Interviewer: The target is a DUF2087 domain-containing protein from Rhodococcus: MAVTITAQPRSPIAWAALLFDSRLPADVKVVGAFLAERADDELVSTPGIAAIQAATELKEWRVIRALHDLQLAGYVVKLASAKPFQTDSHDAYRLEAPSR

The starting nanobody, numbered sequentially along its chain, is: QWQLVESGGGLVQAGGSLRLSCTASGRTLSEYINGWYRQTAGNEREWVAYIFPDGTTAYADSVKGRFTISRDNAKNTVYLQMNSLKPEDTAVYYCAAFDPDDADPDEDDADVSWGQGTPVTVSS

This is the structural model for those sequences.
């Protein structure tokens, strides 16, 4: 399998294709697919844990692990936390192509 | 096999602080995803915070900026520092540990100990 160093993904769909070519587990890929579905024009996804759980039917610890694994593998960057002390703020994730 | 022992709960006035501890014997907590959960009467248990083996953390939106999860590997202990407490933080708090390598979402979780819980009451 060739690993290609590419520029940042051109779209959420292009990013999802990179993710699905990886060897990451199915639950990680499903969470990633949902992030791609909710990404904005800047490739930033801010869905919140509850929305991911509802869409994927995964337990929350598996969702949180999937987000951590996506970060560790370089598929997302967790942006600076949303404003502290706001109960409705969610973490933001920017979709990225893994570097080599 | 191995057990998680929680402590540090109690009664505190709004605006106050408490520090919860979760100590394990028999297993090294830093090899697991460690979490705090809480449960109020009549509701499902909800997550509060996690700390991963690599030390990264995650927090529920309702506690961000007020609670801090940490780990002391020498004492095999995970802490939850709770500051600026509010009456809605009143709950029974539970410690948990999850296998980071459990990849089968279709099986019942083979995860791990839940303690008896440590009650926290925040009075207004």
């Amino acid at each position: 399998m060739a690993v290609t160093i590419t520029a940042q993904p051109r779209s959420p769909i292009a990013w999802a294709a990179l993710l699905f070519d990886s060897r990451l587990p199915a639950d990680v890929k499903v969470v990633g697919a949902f992030l791609a579905e909710r990404a904005d024009d800047e490739l930033v996804s801010t869905p919140g844990i509850a929305a991911i759980q509802a869409a994927t039917e995964l337990k929350e610890w598996r969702v949180i692990r999937a987000l951590h694994d996506l970060q560790l593998a370089g598929y997302v960057v967790k942006l600076a936390s949303a404003k502290p002390f706001q109960t409705d703020s969610h973490d933001a994730y920017r979709l990225e192509a893994p570097s080599r | 096999q191995w057990q998680l022992v929680e402590s540090g709960g109690g009664l505190v006035q709004a605006g106050g602080s408490l520090r919860l501890s979760c100590t394990a014997s028999g297993r090294t907590l830093s090899e697991y995803i460690n979490g705090w959960y809480r449960q109020t009467a009549g509701n499902e248990r909800e997550w509060v915070a996690y700390i991963f083996p690599d030390g990264t953390t995650a927090y529920a939106d309702s506690v961000k900026g007020r609670f801090t999860i940490s780990r002391d590997n020498a004492k095999n202990t995970v802490y939850l520092q709770m500051n600026s407490l509010k009456p809605e933080d009143t709950a029974v708090y539970y410690c948990a540990a999850f296998d980071p390598d459990d990849a089968d979402p279709d099986e019942d979780d083979a995860d791990v100990s839940w303690g008896q819980g440590t009650p926290v009451t925040v009075s207004s």

All structures and binding effects here are computed, not measured.

Consider F98H in the binder's CDR3. Does it raise, lower or preserve binding?

Designer: It is predicted to preserve it, so the starting design remains the incumbent. Histidine rests against target W61 as phenylalanine does, suggesting that either flat ring serves.

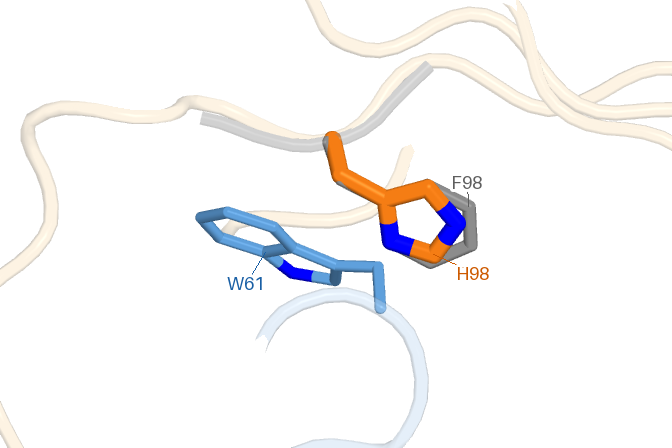
F98H beside target W61, with the old side chain gray, the new one orange and target residues blue. In every panel, a dashed line is a polar contact in that particular model; a bond that most other predictions lack is treated as absent in the text.

Interviewer: What affinity change is expected for D101A, also in CDR3?

Designer: None to speak of, and the incumbent stays. Both side chains only graze target R65, so the aspartate's charge probably contributes little.

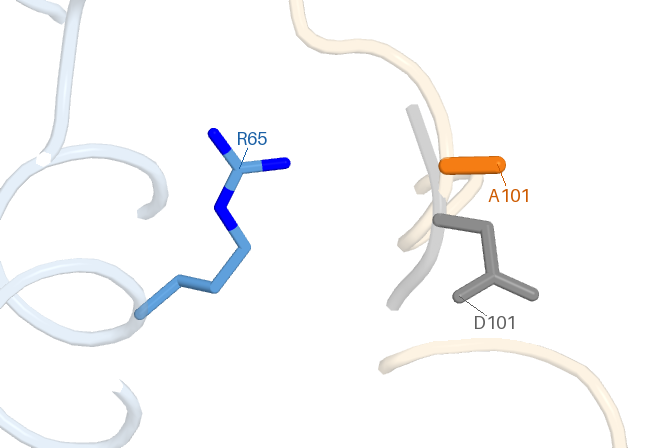
D101A near target R65.

Interviewer: Predict how Y50R in CDR2, together with D99E in CDR3, affects complex formation.

Designer: It is predicted to be strongly disfavoured. Binder Y50 lies against target W61 and I64, while D99 skims target W61 and R65. The candidate has no reliable pose. Arginine may suit that hydrophobic patch poorly, but the two mutations' effects cannot be separated.

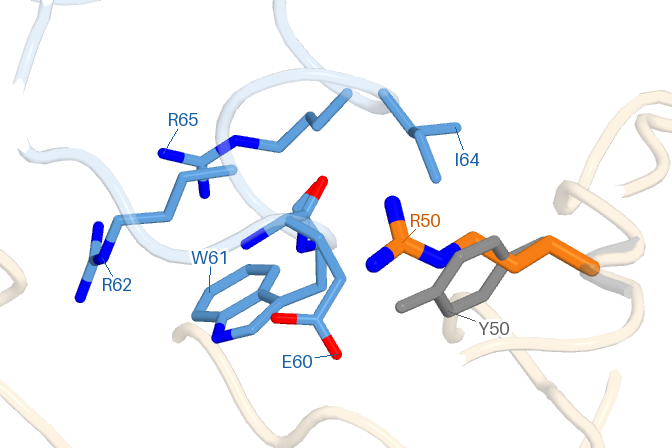
Y50R laid onto the incumbent's pose, among target E60, W61, R62, I64 and R65.

Interviewer: Take F52L in CDR2 with P105A in CDR3. Does binding rise, fall or hold?

Designer: Predicted binding falls. F52 touches target I64, R65 and H68, whereas leucine keeps only H68. Position 105 gives up target L58 and just brushes R62. New contacts from binder Y50 to target E60 and binder A58 to target I64 apparently do not compensate. Either mutation could be responsible.

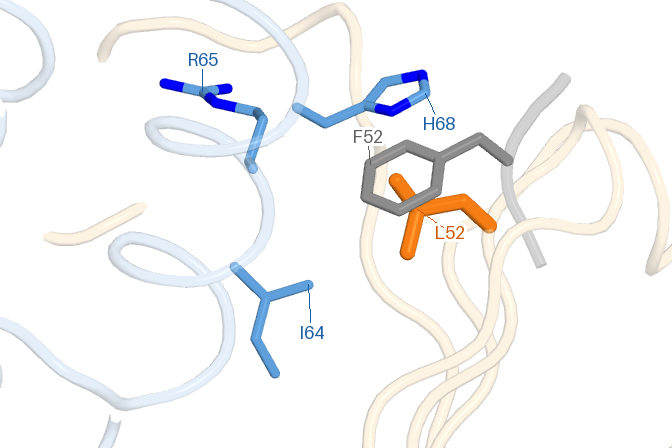
F52L beside target I64, R65 and H68.

Interviewer: What is the expected affinity change for F52S alone?

Designer: A large decrease, with no dependable pose. Small, polar serine presumably cannot replace the ring's packing against the target helix.

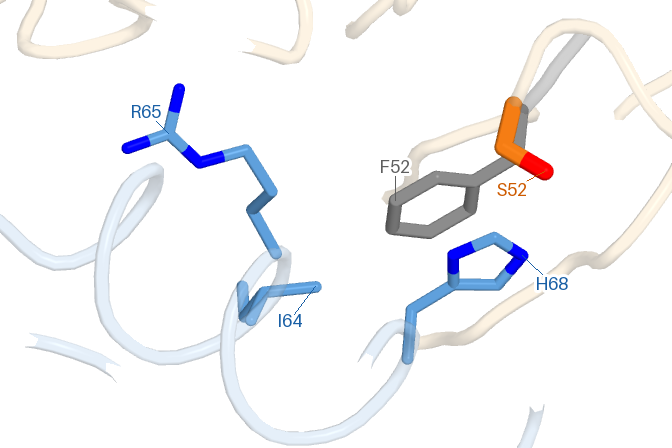
F52S laid onto the incumbent's pose, beside target I64, R65 and H68.

Interviewer: How should Y50I affect complex formation?

Designer: It is predicted to leave it about the same, so tyrosine stays. Isoleucine still covers target W61 and I64, suggesting that hydrophobic contact is enough in this pose.

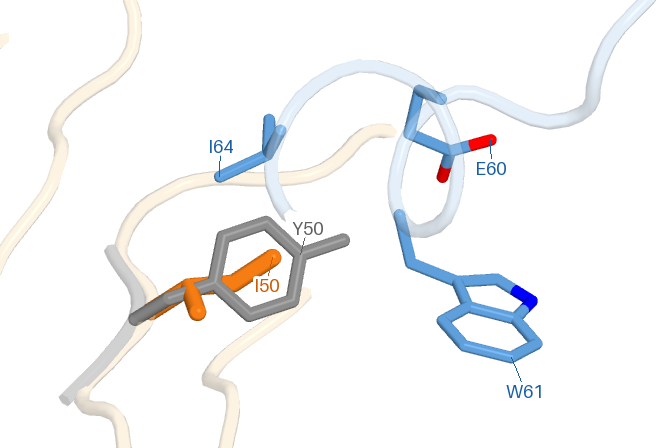
Y50I beside target E60, W61 and I64.

Interviewer: Consider F52I. Does it raise, lower or preserve binding?

Designer: It lowers predicted binding sharply, and the candidate cannot be placed with confidence. Hydrophobicity alone seems insufficient here: a branched side chain may fit across target I64, R65 and H68 less well than a broad ring.

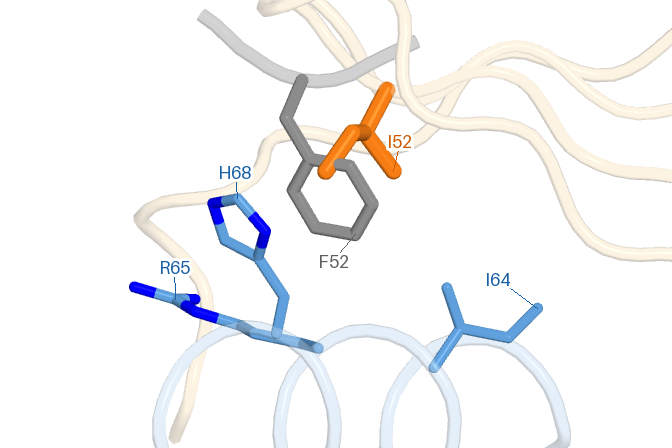
F52I beside target I64, R65 and H68.

Interviewer: What happens to expected affinity with I33V in CDR1?

Designer: It increases, and this candidate becomes the incumbent. Isoleucine contacts target R65; valine, one carbon smaller, meets W61 as the pose shifts. Binder Y50 gains a hydrogen bond to target E60, and binder D54 trades its hydrogen bond to target H68 for a salt bridge with R65. Those gains may outweigh binder F52 leaving target I64 and H68, and binder D61 approaching the similarly charged target D91.

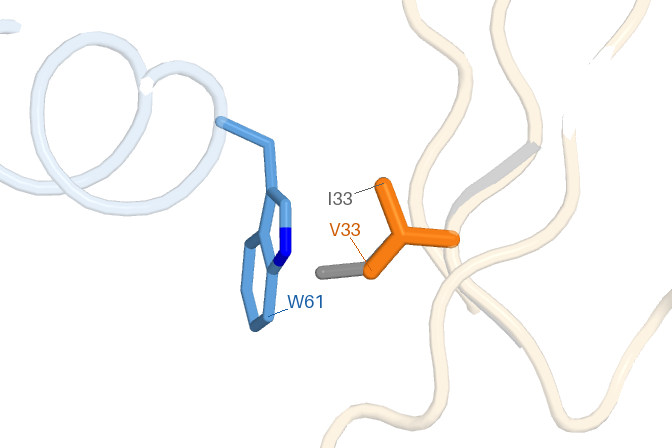
I33V beside target W61, with the old binder laid onto the new pose.

Interviewer: With V33 carried forward, predict the effect of D106Y in CDR3.

Designer: Complex formation is predicted to be disfavoured. Either residue scarcely reaches target K59, so local contacts do not explain it. The pose does shift, and binder T56 loses target H68.

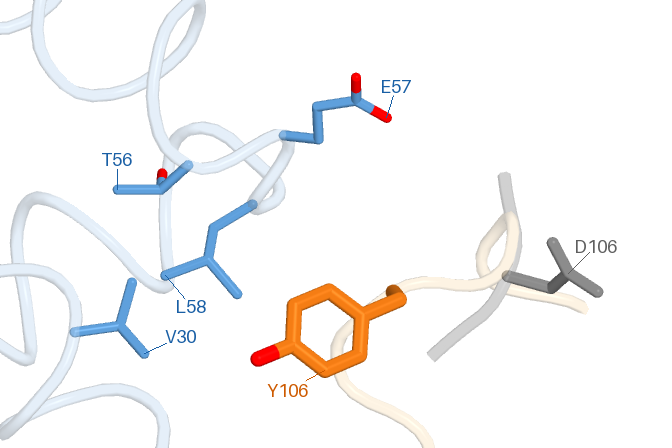
D106Y near target V30, T56, E57 and L58, with the old binder laid onto the new pose.

Interviewer: Does D111L, in the same loop, strengthen, weaken or preserve binding?

Designer: It weakens modelled binding. D111 forms a salt bridge with target K59, while leucine finds no lasting contact and the pose moves. Losing the charge pair is the likely cost.

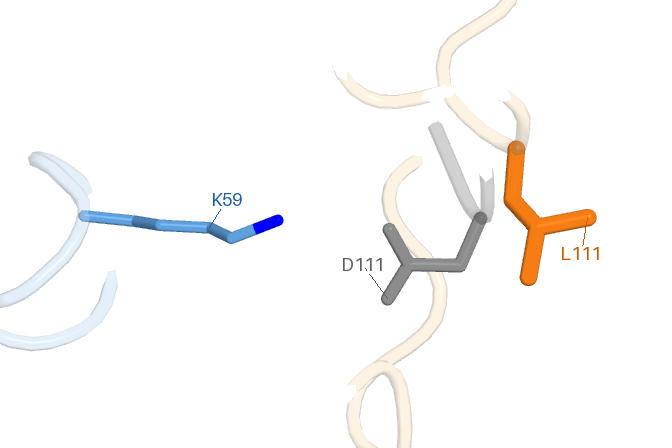
D111L near target K59.

Interviewer: What affinity change do you expect from E107F, also in CDR3?

Designer: Essentially none, so the incumbent stands. Glutamate only brushes target K59 and phenylalanine has no steady partner, so little seems lost or gained.

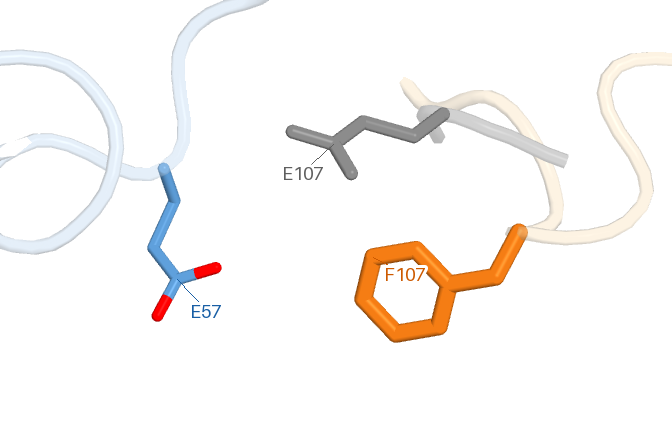
E107F near target E57, with the old binder laid onto the new pose.

Interviewer: Predict the outcome of V33Y for complex formation.

Designer: It is predicted to be disfavoured. Tyrosine keeps target W61 and adds R65, but the pose shifts. Binder F52 and D54 regain their starting contacts, and D54 loses its salt bridge with target R65. Since isoleucine also trails valine, a small residue here may allow the better seating.

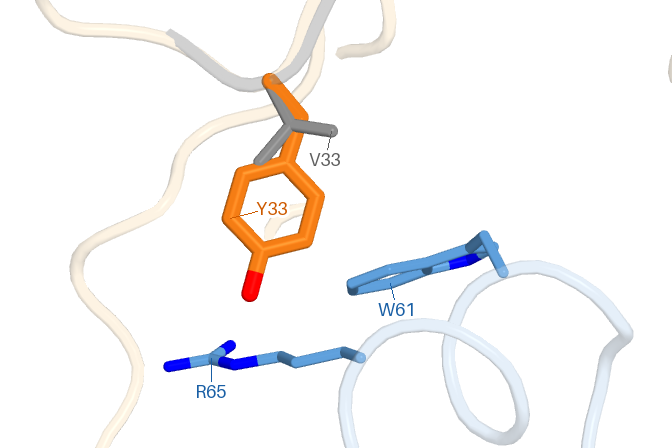
V33Y beside target W61 and R65, with the old binder laid onto the new pose.

Interviewer: Consider T56V in CDR2. Does binding rise, fall or hold?

Designer: It is predicted to rise, and V56 joins V33 in the incumbent. Threonine lies against target H68, valine against R65. Replacing a hydroxyl with a methyl plausibly suits the arginine's hydrocarbon stem. Elsewhere, binder D61 gains packing with target K78, and binder D102 a salt bridge with target K59.

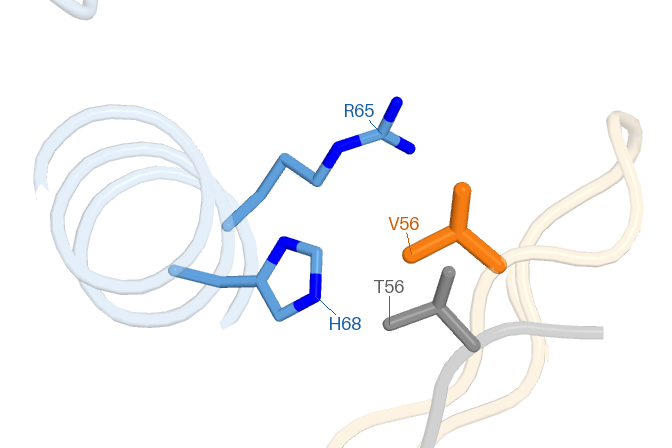
T56V beside target R65 and H68.

Interviewer: What is the expected affinity change for A58V in CDR2 with E107D?

Designer: A large increase, and both are carried forward. Alanine hardly reaches target I64, whereas valine settles against I64 and H68. Position 107 loses its faint touch on target K59. In the binder's framework, N43 meets target F85, E46 meets target P84, and D61 hydrogen-bonds to target S81, although binder D102's salt bridge goes. Fuller packing by valine is a plausible explanation, but no candidate isolates it.

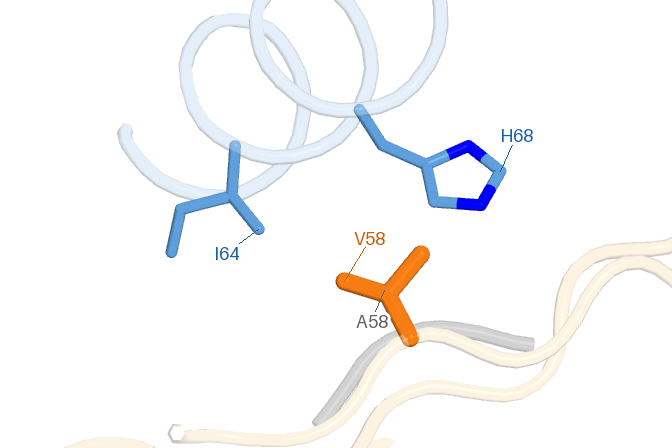
A58V beside target I64 and H68.

Interviewer: On that incumbent, how should Y50L affect complex formation?

Designer: It is predicted to be strongly disfavoured. Leucine retains target W61 but loses I64 and the hydrogen bond to E60, and binder S62 parts from target P84. Isoleucine is tolerated in the starting pose, which lacks that hydrogen bond, so tyrosine may matter more in this one.

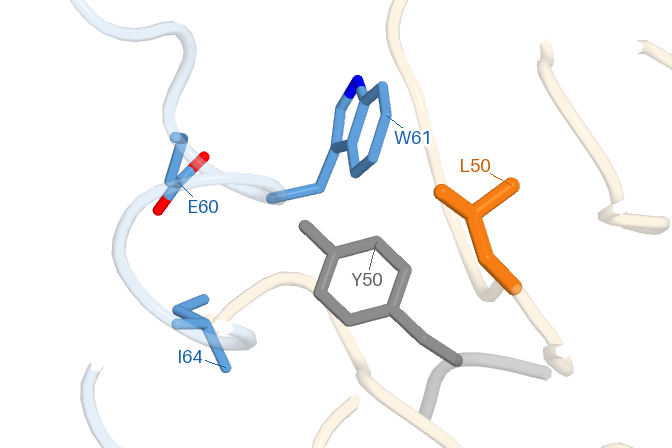
Y50L beside target E60, W61 and I64.

Interviewer: And Y50W: does it raise, lower or preserve binding?

Designer: It greatly lowers predicted binding. Tryptophan touches target E60, W61 and I64 but makes no hydrogen bond to E60, and binder R38, T40 and N43 all lose target F85. The larger ring may disturb how the framework sits.

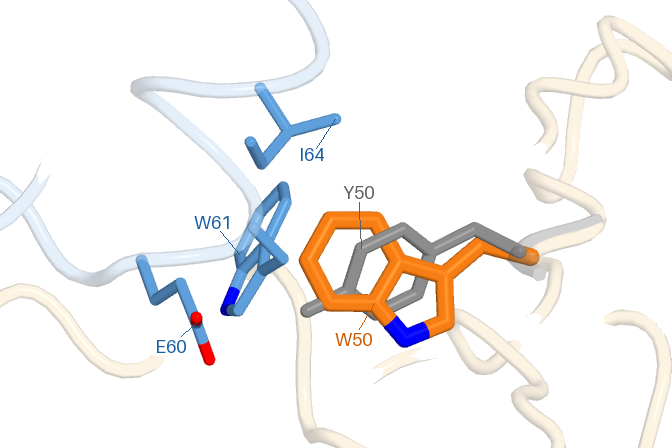
Y50W beside target E60, W61 and I64.

Interviewer: Which candidate is best overall?

Designer: The one carrying I33V, T56V, A58V and E107D, predicted to bind far better than the start: QWQLVESGGGLVQAGGSLRLSCTASGRTLSEYVNGWYRQTAGNEREWVAYIFPDGVTVYADSVKGRFTISRDNAKNTVYLQMNSLKPEDTAVYYCAAFDPDDADPDDDDADVSWGQGTPVTVSS

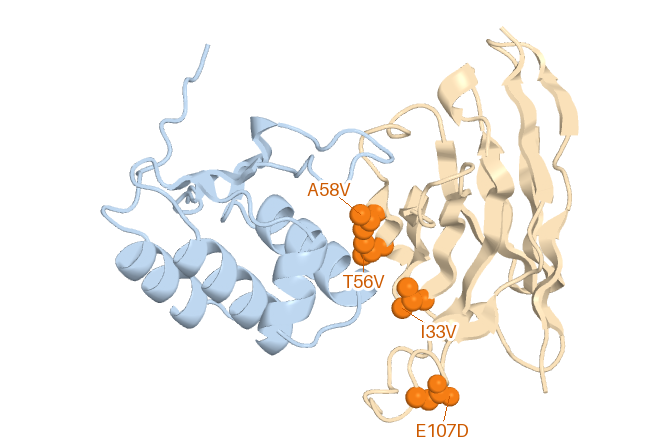
The final complex, with the target pale blue, the binder pale orange and side chains that differ from the start as orange spheres.

Interviewer: What does this target want from a binder?

Designer: The predictions favour close packing along the target helix bearing W61, I64, R65 and H68. That means compact valines at binder positions 33, 56 and probably 58, phenylalanine at 52, and tyrosine at 50, whose hydroxyl can reach target E60. Position 98 accepts either ring tried.

Around that core, binder D54 and D111 pair with target R65 and K59. The framework adds Y37's hydrogen bond to target E60, D61's salt bridge to target K78, and packing against target P84 and F85, though no mutation tests these directly.

The predictions argue against bulk at binder position 33, losing the ring at 52, removing the charge at 111, or replacing Y50 once its hydrogen bond forms. They also disfavour tyrosine at 106, despite how little that position touches the target.